Target, a dirigent protein from Zingiber officinale: MAYYCSFKPLLLFLFFLIATTQGIDSITTHLHFFLHENYNSPNATSITVINSTTSNPGDFGSIGIFDDEIREGSSVDSKLIGRAQGIAPGVSLRQTTWLVLLNFVFTEGEYNGSSLTVVGRATLEGTSERSIIGGTGKFRMARGYTINTFLIRGGPAVHLIAEYDAYIVH

Starting binder, a nanobody: QVQLQESGGGLVQPGGSLRLSCAASGSISSFRGVGWYRQVPGKERELVATIPWYGQAAFADSARGRFTISRGNAKNTVYLQMNNLKPEDTAVYYCWSLENTPDGTQTWGQGTQVTVSS

Here is the predicted structure of the unmutated complex.
Amino acid sequence: MAYYCSFKPLLLFLFFLIATTQGIDSITTHLHFFLHENYNSPNATSITVINSTTSNPGDFGSIGIFDDEIREGSSVDSKLIGRAQGIAPGVSLRQTTWLVLLNFVFTEGEYNGSSLTVVGRATLEGTSERSIIGGTGKFRMARGYTINTFLIRGGPAVHLIAEYDAYIVH
Amino acid sequence: QVQLQESGGGLVQPGGSLRLSCAASGSISSFRGVGWYRQVPGKERELVATIPWYGQAAFADSARGRFTISRGNAKNTVYLQMNNLKPEDTAVYYCWSLENTPDGTQTWGQGTQVTVSS
């Protein structure tokens, strides 16, 4: 049947066009990086600036700020690639929940001068998911999510590491 | 000044569980973090689990996935749930808090012994 052979090339061409068009509509980027959060005076990068005046479990009404280094690795001598800057009010009357609002501001590499805006919860879980709600520069109109795990850098000092995976459509 | 008192230590078999409690003797009005250190004789204390001021718990690699940490309803109690305990978890466990002051004053409990042996 000659008709069967002639039809297949056109159908494959249409599938290729559809797939190519869909690929042009968005870019999916995965970033993996580490926030270095120092609690040690006098160089603390993370502090409470308004204390809760209630005795509820969620520290309702507290507000803190942070300005952490973003590095490629968990070692203190890993390459610096940006800063994570944000706030976290206590927002729950009954649970231990904070609302985290932050920007990742990149200062090195392909995304130098670009930023991501992230909003989500902090709870007592060691791992959190938060939403990417926008960005600037190469991340304009970005959407996506982050997964982070909060780790202790060993030793007697209070130096915490947030290991991030960011999944970005932009 | 807040005083901290631990309880819940003891002897347990490998693979077992313990729950440590820490009671504060008074109001905790502010802190940069609360949590648990441990110390093996002859070594420095190491931070094992902490709740920083915005609540997301952090764990040492050796504890991650096995330990959980929580605060009581009145913010004067901290708990460490330790599961799947290993012999290397044997140590004195100290409750700890870090004040939100320029000096970063630390407060320690007296410690509770955890022993994991077959």

The site comprised target strands bearing nonpolar residues (Ile47, Phe66, Trp98, Phe150, Ile152, Leu160) and polar ones (Glu37, Ser128, Arg130), together with loops bearing Tyr39, Ser41 and Thr123. Residues were numbered sequentially along each chain, without an antibody scheme. All structures and effects on binding were computed, not measured.

Trial 1 changed binder proline 52 to tyrosine, and the predicted verdict was strongly destabilizing for binding. Proline had rested against target Tyr39, Phe150 and Leu160. Tyrosine exchanged Phe150 for Val158, and contacts shifted elsewhere, suggesting too little room for a large ring.

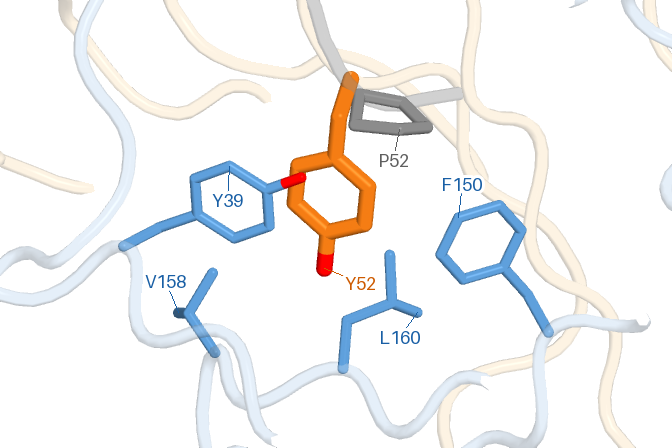
Proline 52 (gray) to tyrosine (orange), with target Tyr39, Phe150, Val158 and Leu160 (blue). Here and below, any dashes link polar atoms that lie close in one sampled model; a bond that most other predictions lack is treated as absent in the text.

In trial 2, with alanine 57 to phenylalanine in place, the binder was predicted to bind far worse. Alanine had only grazed the target's Thr123–Gly126 loop and Phe150. The variant could not be placed reliably, so crowding remained a conjecture.

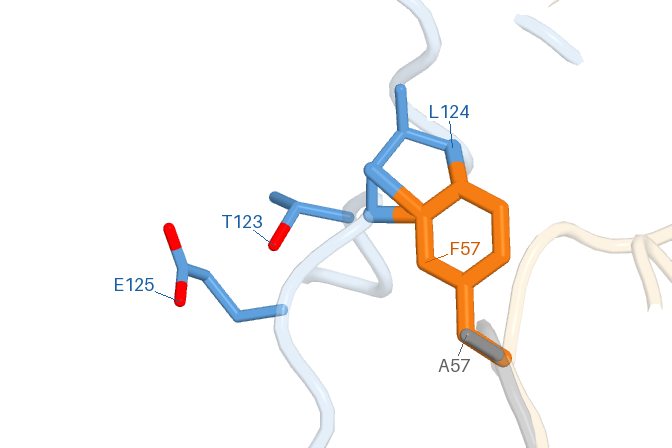
Alanine 57 to phenylalanine, with target Thr123, Leu124 and Glu125.

Given tyrosine 54 to tryptophan and alanine 57 to tryptophan in trial 3, predicted binding dropped sharply. Binder Trp54 kept a hydrogen bond to target Glu37, and Trp57 lay against target Leu124–Gly126, but hydrogen bonds to target Arg130 and Ile152 disappeared. The added bulk may have displaced neighboring residues, although neither mutation was isolated.

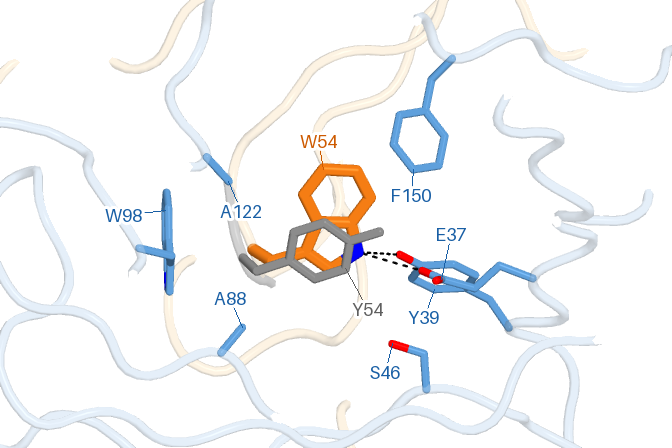
Tyrosine 54 to tryptophan, with target Glu37, Tyr39, Trp98 and Phe150.

Trial 4 changed glycine 55 to tyrosine, which was computed to be strongly destabilizing for binding. The ring reached target Phe150, but binder Tyr54 lost that same partner and Trp53 lost target Ala88. The new contact apparently came at its neighbors' expense.

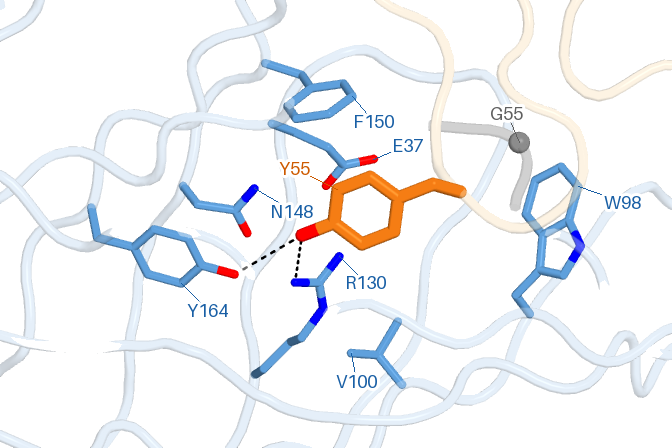
Glycine 55 to tyrosine, with target Glu37, Trp98 and Phe150.

With tyrosine 54 to asparagine and glutamine 56 to leucine, the trial 5 binder was expected to bind far worse. No dependable pose emerged. Plausible costs were the loss of tyrosine's aromatic packing against target Trp98 and Phe150, and leucine's inability to replace glutamine's hydrogen bonds to target Ser128, Arg130 and Asn148.

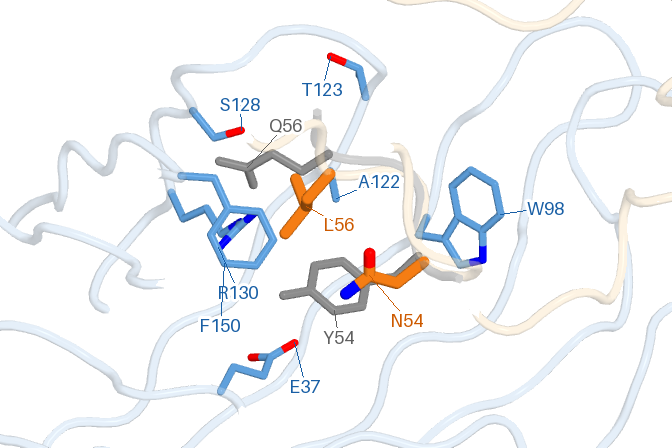
Tyrosine 54 to asparagine and glutamine 56 to leucine, overlaid on the parent pose, with target Glu37, Trp98 and Arg130.

Given threonine 50 to valine and aspartate 103 to glutamate in trial 6, modelled binding rose. Valine retained target Ile152 and Leu160 as partners, replacing a hydroxyl with a methyl that may have better suited this nonpolar patch. Binder residue 103 still only brushed target Ser41. Their contributions were not separated, and both entered the parent sequence, the best design so far.

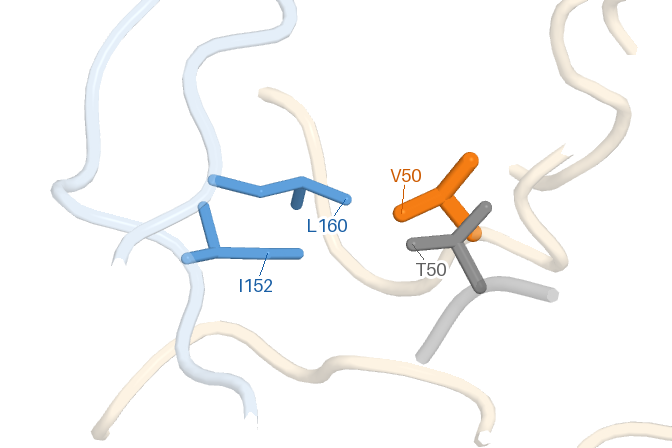
Threonine 50 to valine, with target Ile152 and Leu160.

Trial 7 changed glutamine 56 to glutamate, and the predicted effect on binding was strongly destabilizing. Glutamate formed a salt bridge with target Arg130 and hydrogen bonds to Ser128 and Asn148. However, glutamine's bonds to the target backbone at Thr123 and Gly126 were lost, as was binder Tyr54's contact with target Phe150. These losses apparently outweighed the charge pairing.

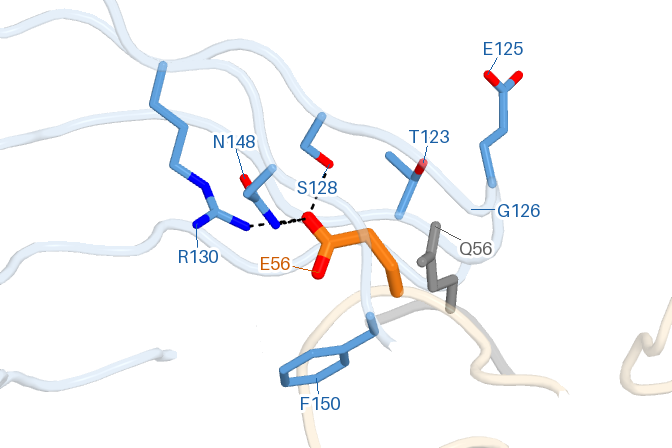
Glutamine 56 to glutamate, with target Thr123, Gly126, Ser128 and Arg130.

With glycine 33 to isoleucine, proline 52 to alanine and leucine 98 to isoleucine in trial 8, the binder was predicted to bind better. All three new side chains touched target Tyr39, whereas glycine had lacked a steady partner, and Ile98 also reached target Asn40. Enclosing Tyr39 may have compensated for residue 52 releasing target Phe150 and Leu160. The mutations were carried forward as a group.

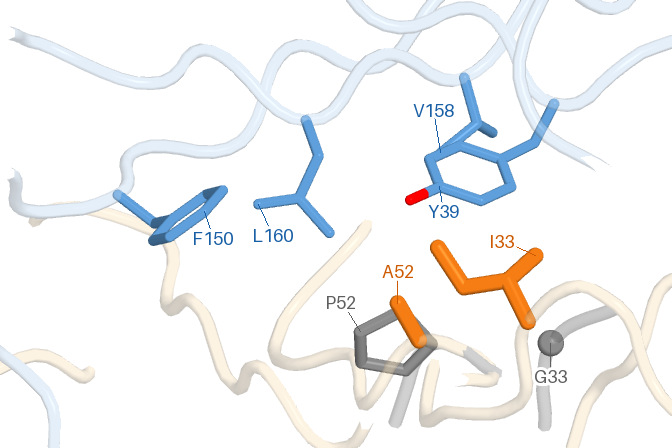
Proline 52 to alanine and glycine 33 to isoleucine, with target Tyr39, Phe150 and Leu160.

Given arginine 32 to tyrosine in trial 9, computed binding fell steeply. Arginine had hydrogen-bonded to target Ser41 and the Tyr39 backbone while lying along Tyr39, Ala44 and Ile47. Tyrosine merely skimmed target Thr48, probably lacking arginine's flexible reach and multiple hydrogen-bond donors.

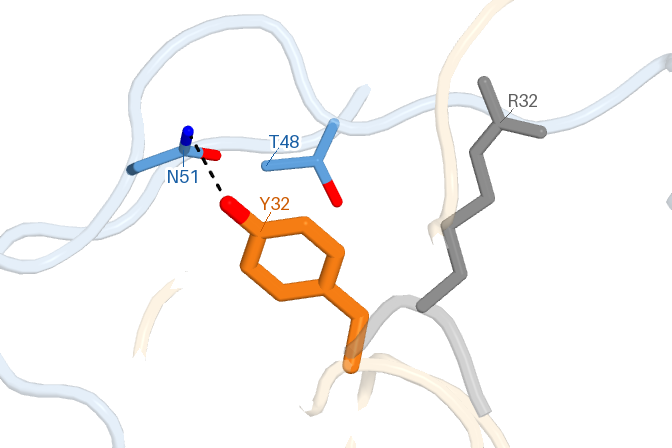
Arginine 32 to tyrosine, with the parent overlaid on the new pose beside target Thr48 and Asn51.

Trial 10 changed phenylalanine 59 to methionine, and the predicted verdict was roughly neutral. Both side chains scarcely reached target Ile152, consistent with a peripheral position. The parent sequence was retained.

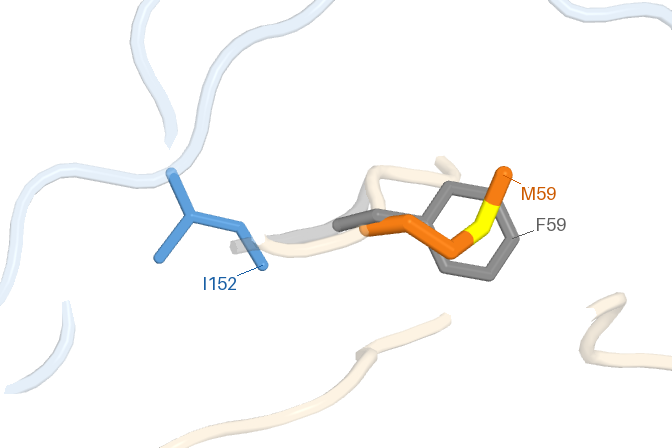
Phenylalanine 59 to methionine, with target Ile152.

With arginine 32 to leucine, isoleucine 33 to threonine and glycine 104 to serine, the trial 11 binder was expected to bind far worse. Threonine still touched target Tyr39, and serine hydrogen-bonded to that loop, but leucine held no steady contact. Losing arginine's network was a likely cost, though not an isolated one.

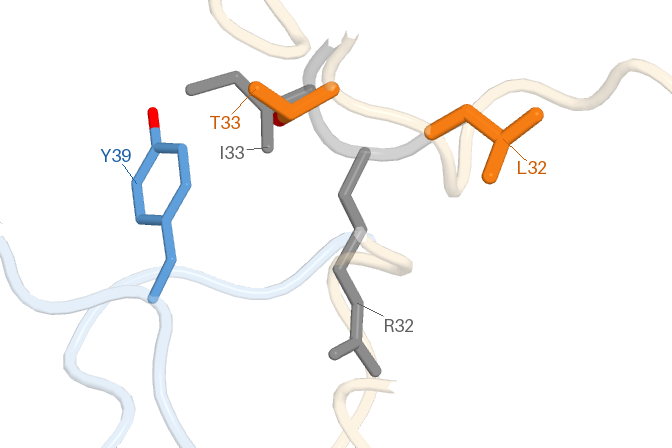
Arginine 32 to leucine and isoleucine 33 to threonine, with the parent overlaid on the new pose beside target Tyr39.

Given glutamine 56 to glutamate again in trial 12, predicted binding rose. Glutamate kept contact with target Phe150 and added packing against Ala122, a hydrogen bond to Ser128 and the Arg130 salt bridge. Unlike in trial 7, the parent's glutamine had touched only Phe150, so the charge pair apparently came without sacrificing backbone bonds. The mutation joined the parent sequence.

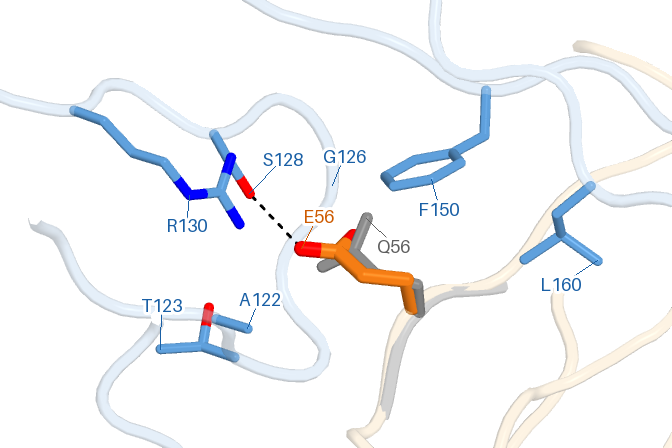
Glutamine 56 to glutamate, with target Ala122, Ser128, Arg130 and Phe150.

Trial 13 combined arginine 32 to leucine with tyrosine 54 to serine, a pair computed to be strongly destabilizing for binding. Leucine retained only target Ile47, while serine lost the bond to target Glu37 and the packing against Phe66 and Trp98. Binder Glu56 also sat near target Glu37, possibly adding charge repulsion.

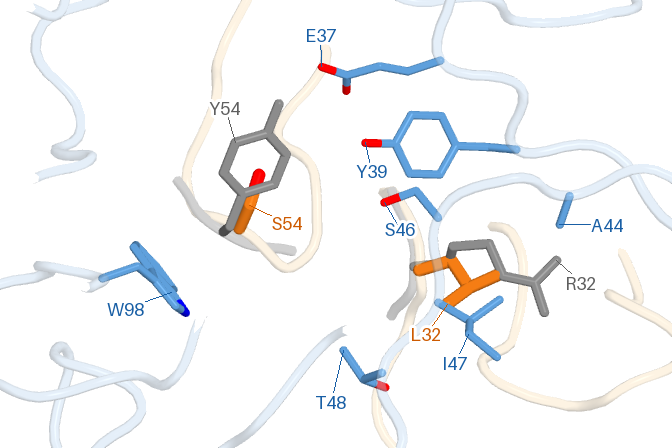
Arginine 32 to leucine and tyrosine 54 to serine, with target Glu37, Tyr39, Ile47 and Trp98.

With isoleucine 33 to serine, isoleucine 51 to leucine and glycine 55 to leucine in trial 14, the binder was predicted to bind far worse. Residues 33 and 51 kept target Tyr39 and Leu124, respectively. Leu55 reached target Phe150, while binder Arg32 and Trp53 lost target Ile47. As in trial 4, a side chain at position 55 may have disturbed the fit, though the other mutations could have contributed.

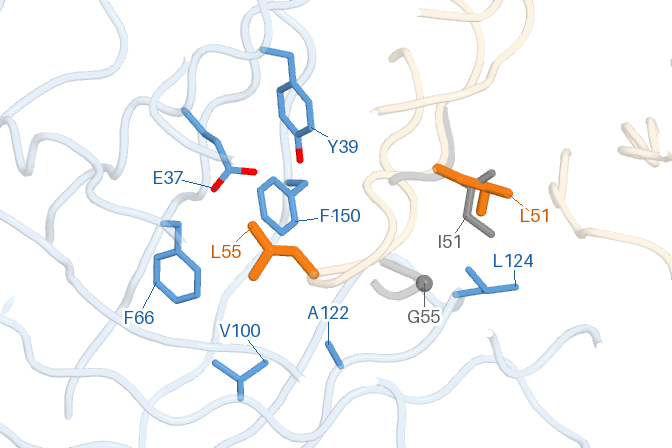
Glycine 55 to leucine and isoleucine 51 to leucine, with the parent overlaid on the new pose beside target Leu124 and Phe150.

Given asparagine 100 to methionine in trial 15, modelled binding dropped sharply. Methionine lay against target Ile47 and Thr48 but lacked asparagine's hydrogen bond to the Thr48 backbone. Extra nonpolar contact seemed a poor substitute for that bond.

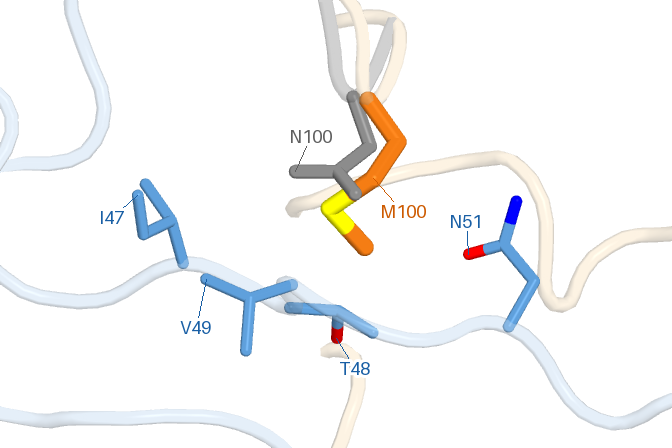
Asparagine 100 to methionine, with target Ile47 and Thr48.

The best design, from trial 12, had a confidently modelled interface and was predicted to bind far better than the starting binder: QVQLQESGGGLVQPGGSLRLSCAASGSISSFRIVGWYRQVPGKERELVAVIAWYGEAAFADSARGRFTISRGNAKNTVYLQMNNLKPEDTAVYYCWSIENTPEGTQTWGQGTQVTVSS

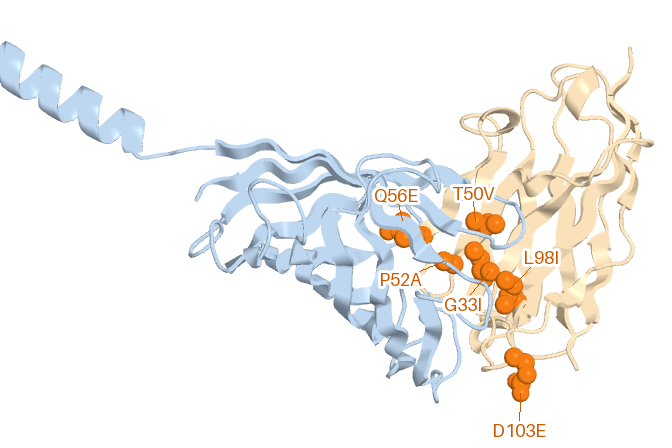
The final complex, with the target pale blue, the binder pale orange and side chains differing from the start as orange spheres.

Overall, the predictions favored a binder that surrounded target Tyr39 with Ile33, Ala52 and Ile98, and covered target Ile152 and Leu160 with nonpolar Val50, although these residues were introduced only in combinations. Aromatic packing came from binder Trp53, never varied, against target Ile47 and Phe66, and from Tyr54, which met target Trp98 and hydrogen-bonded to Glu37. The favored polar anchors were binder Arg32 at the target's Tyr39–Ser41 loop and binder Asn100 at the target's Thr48 backbone. Glutamate at position 56, opposite target Arg130, was favored only after the mutations at 33, 52 and 98. The predictions disfavored variants that replaced binder Arg32, Tyr54 or Asn100, or put bulky side chains at positions 52, 55 or 57, even when new contacts formed.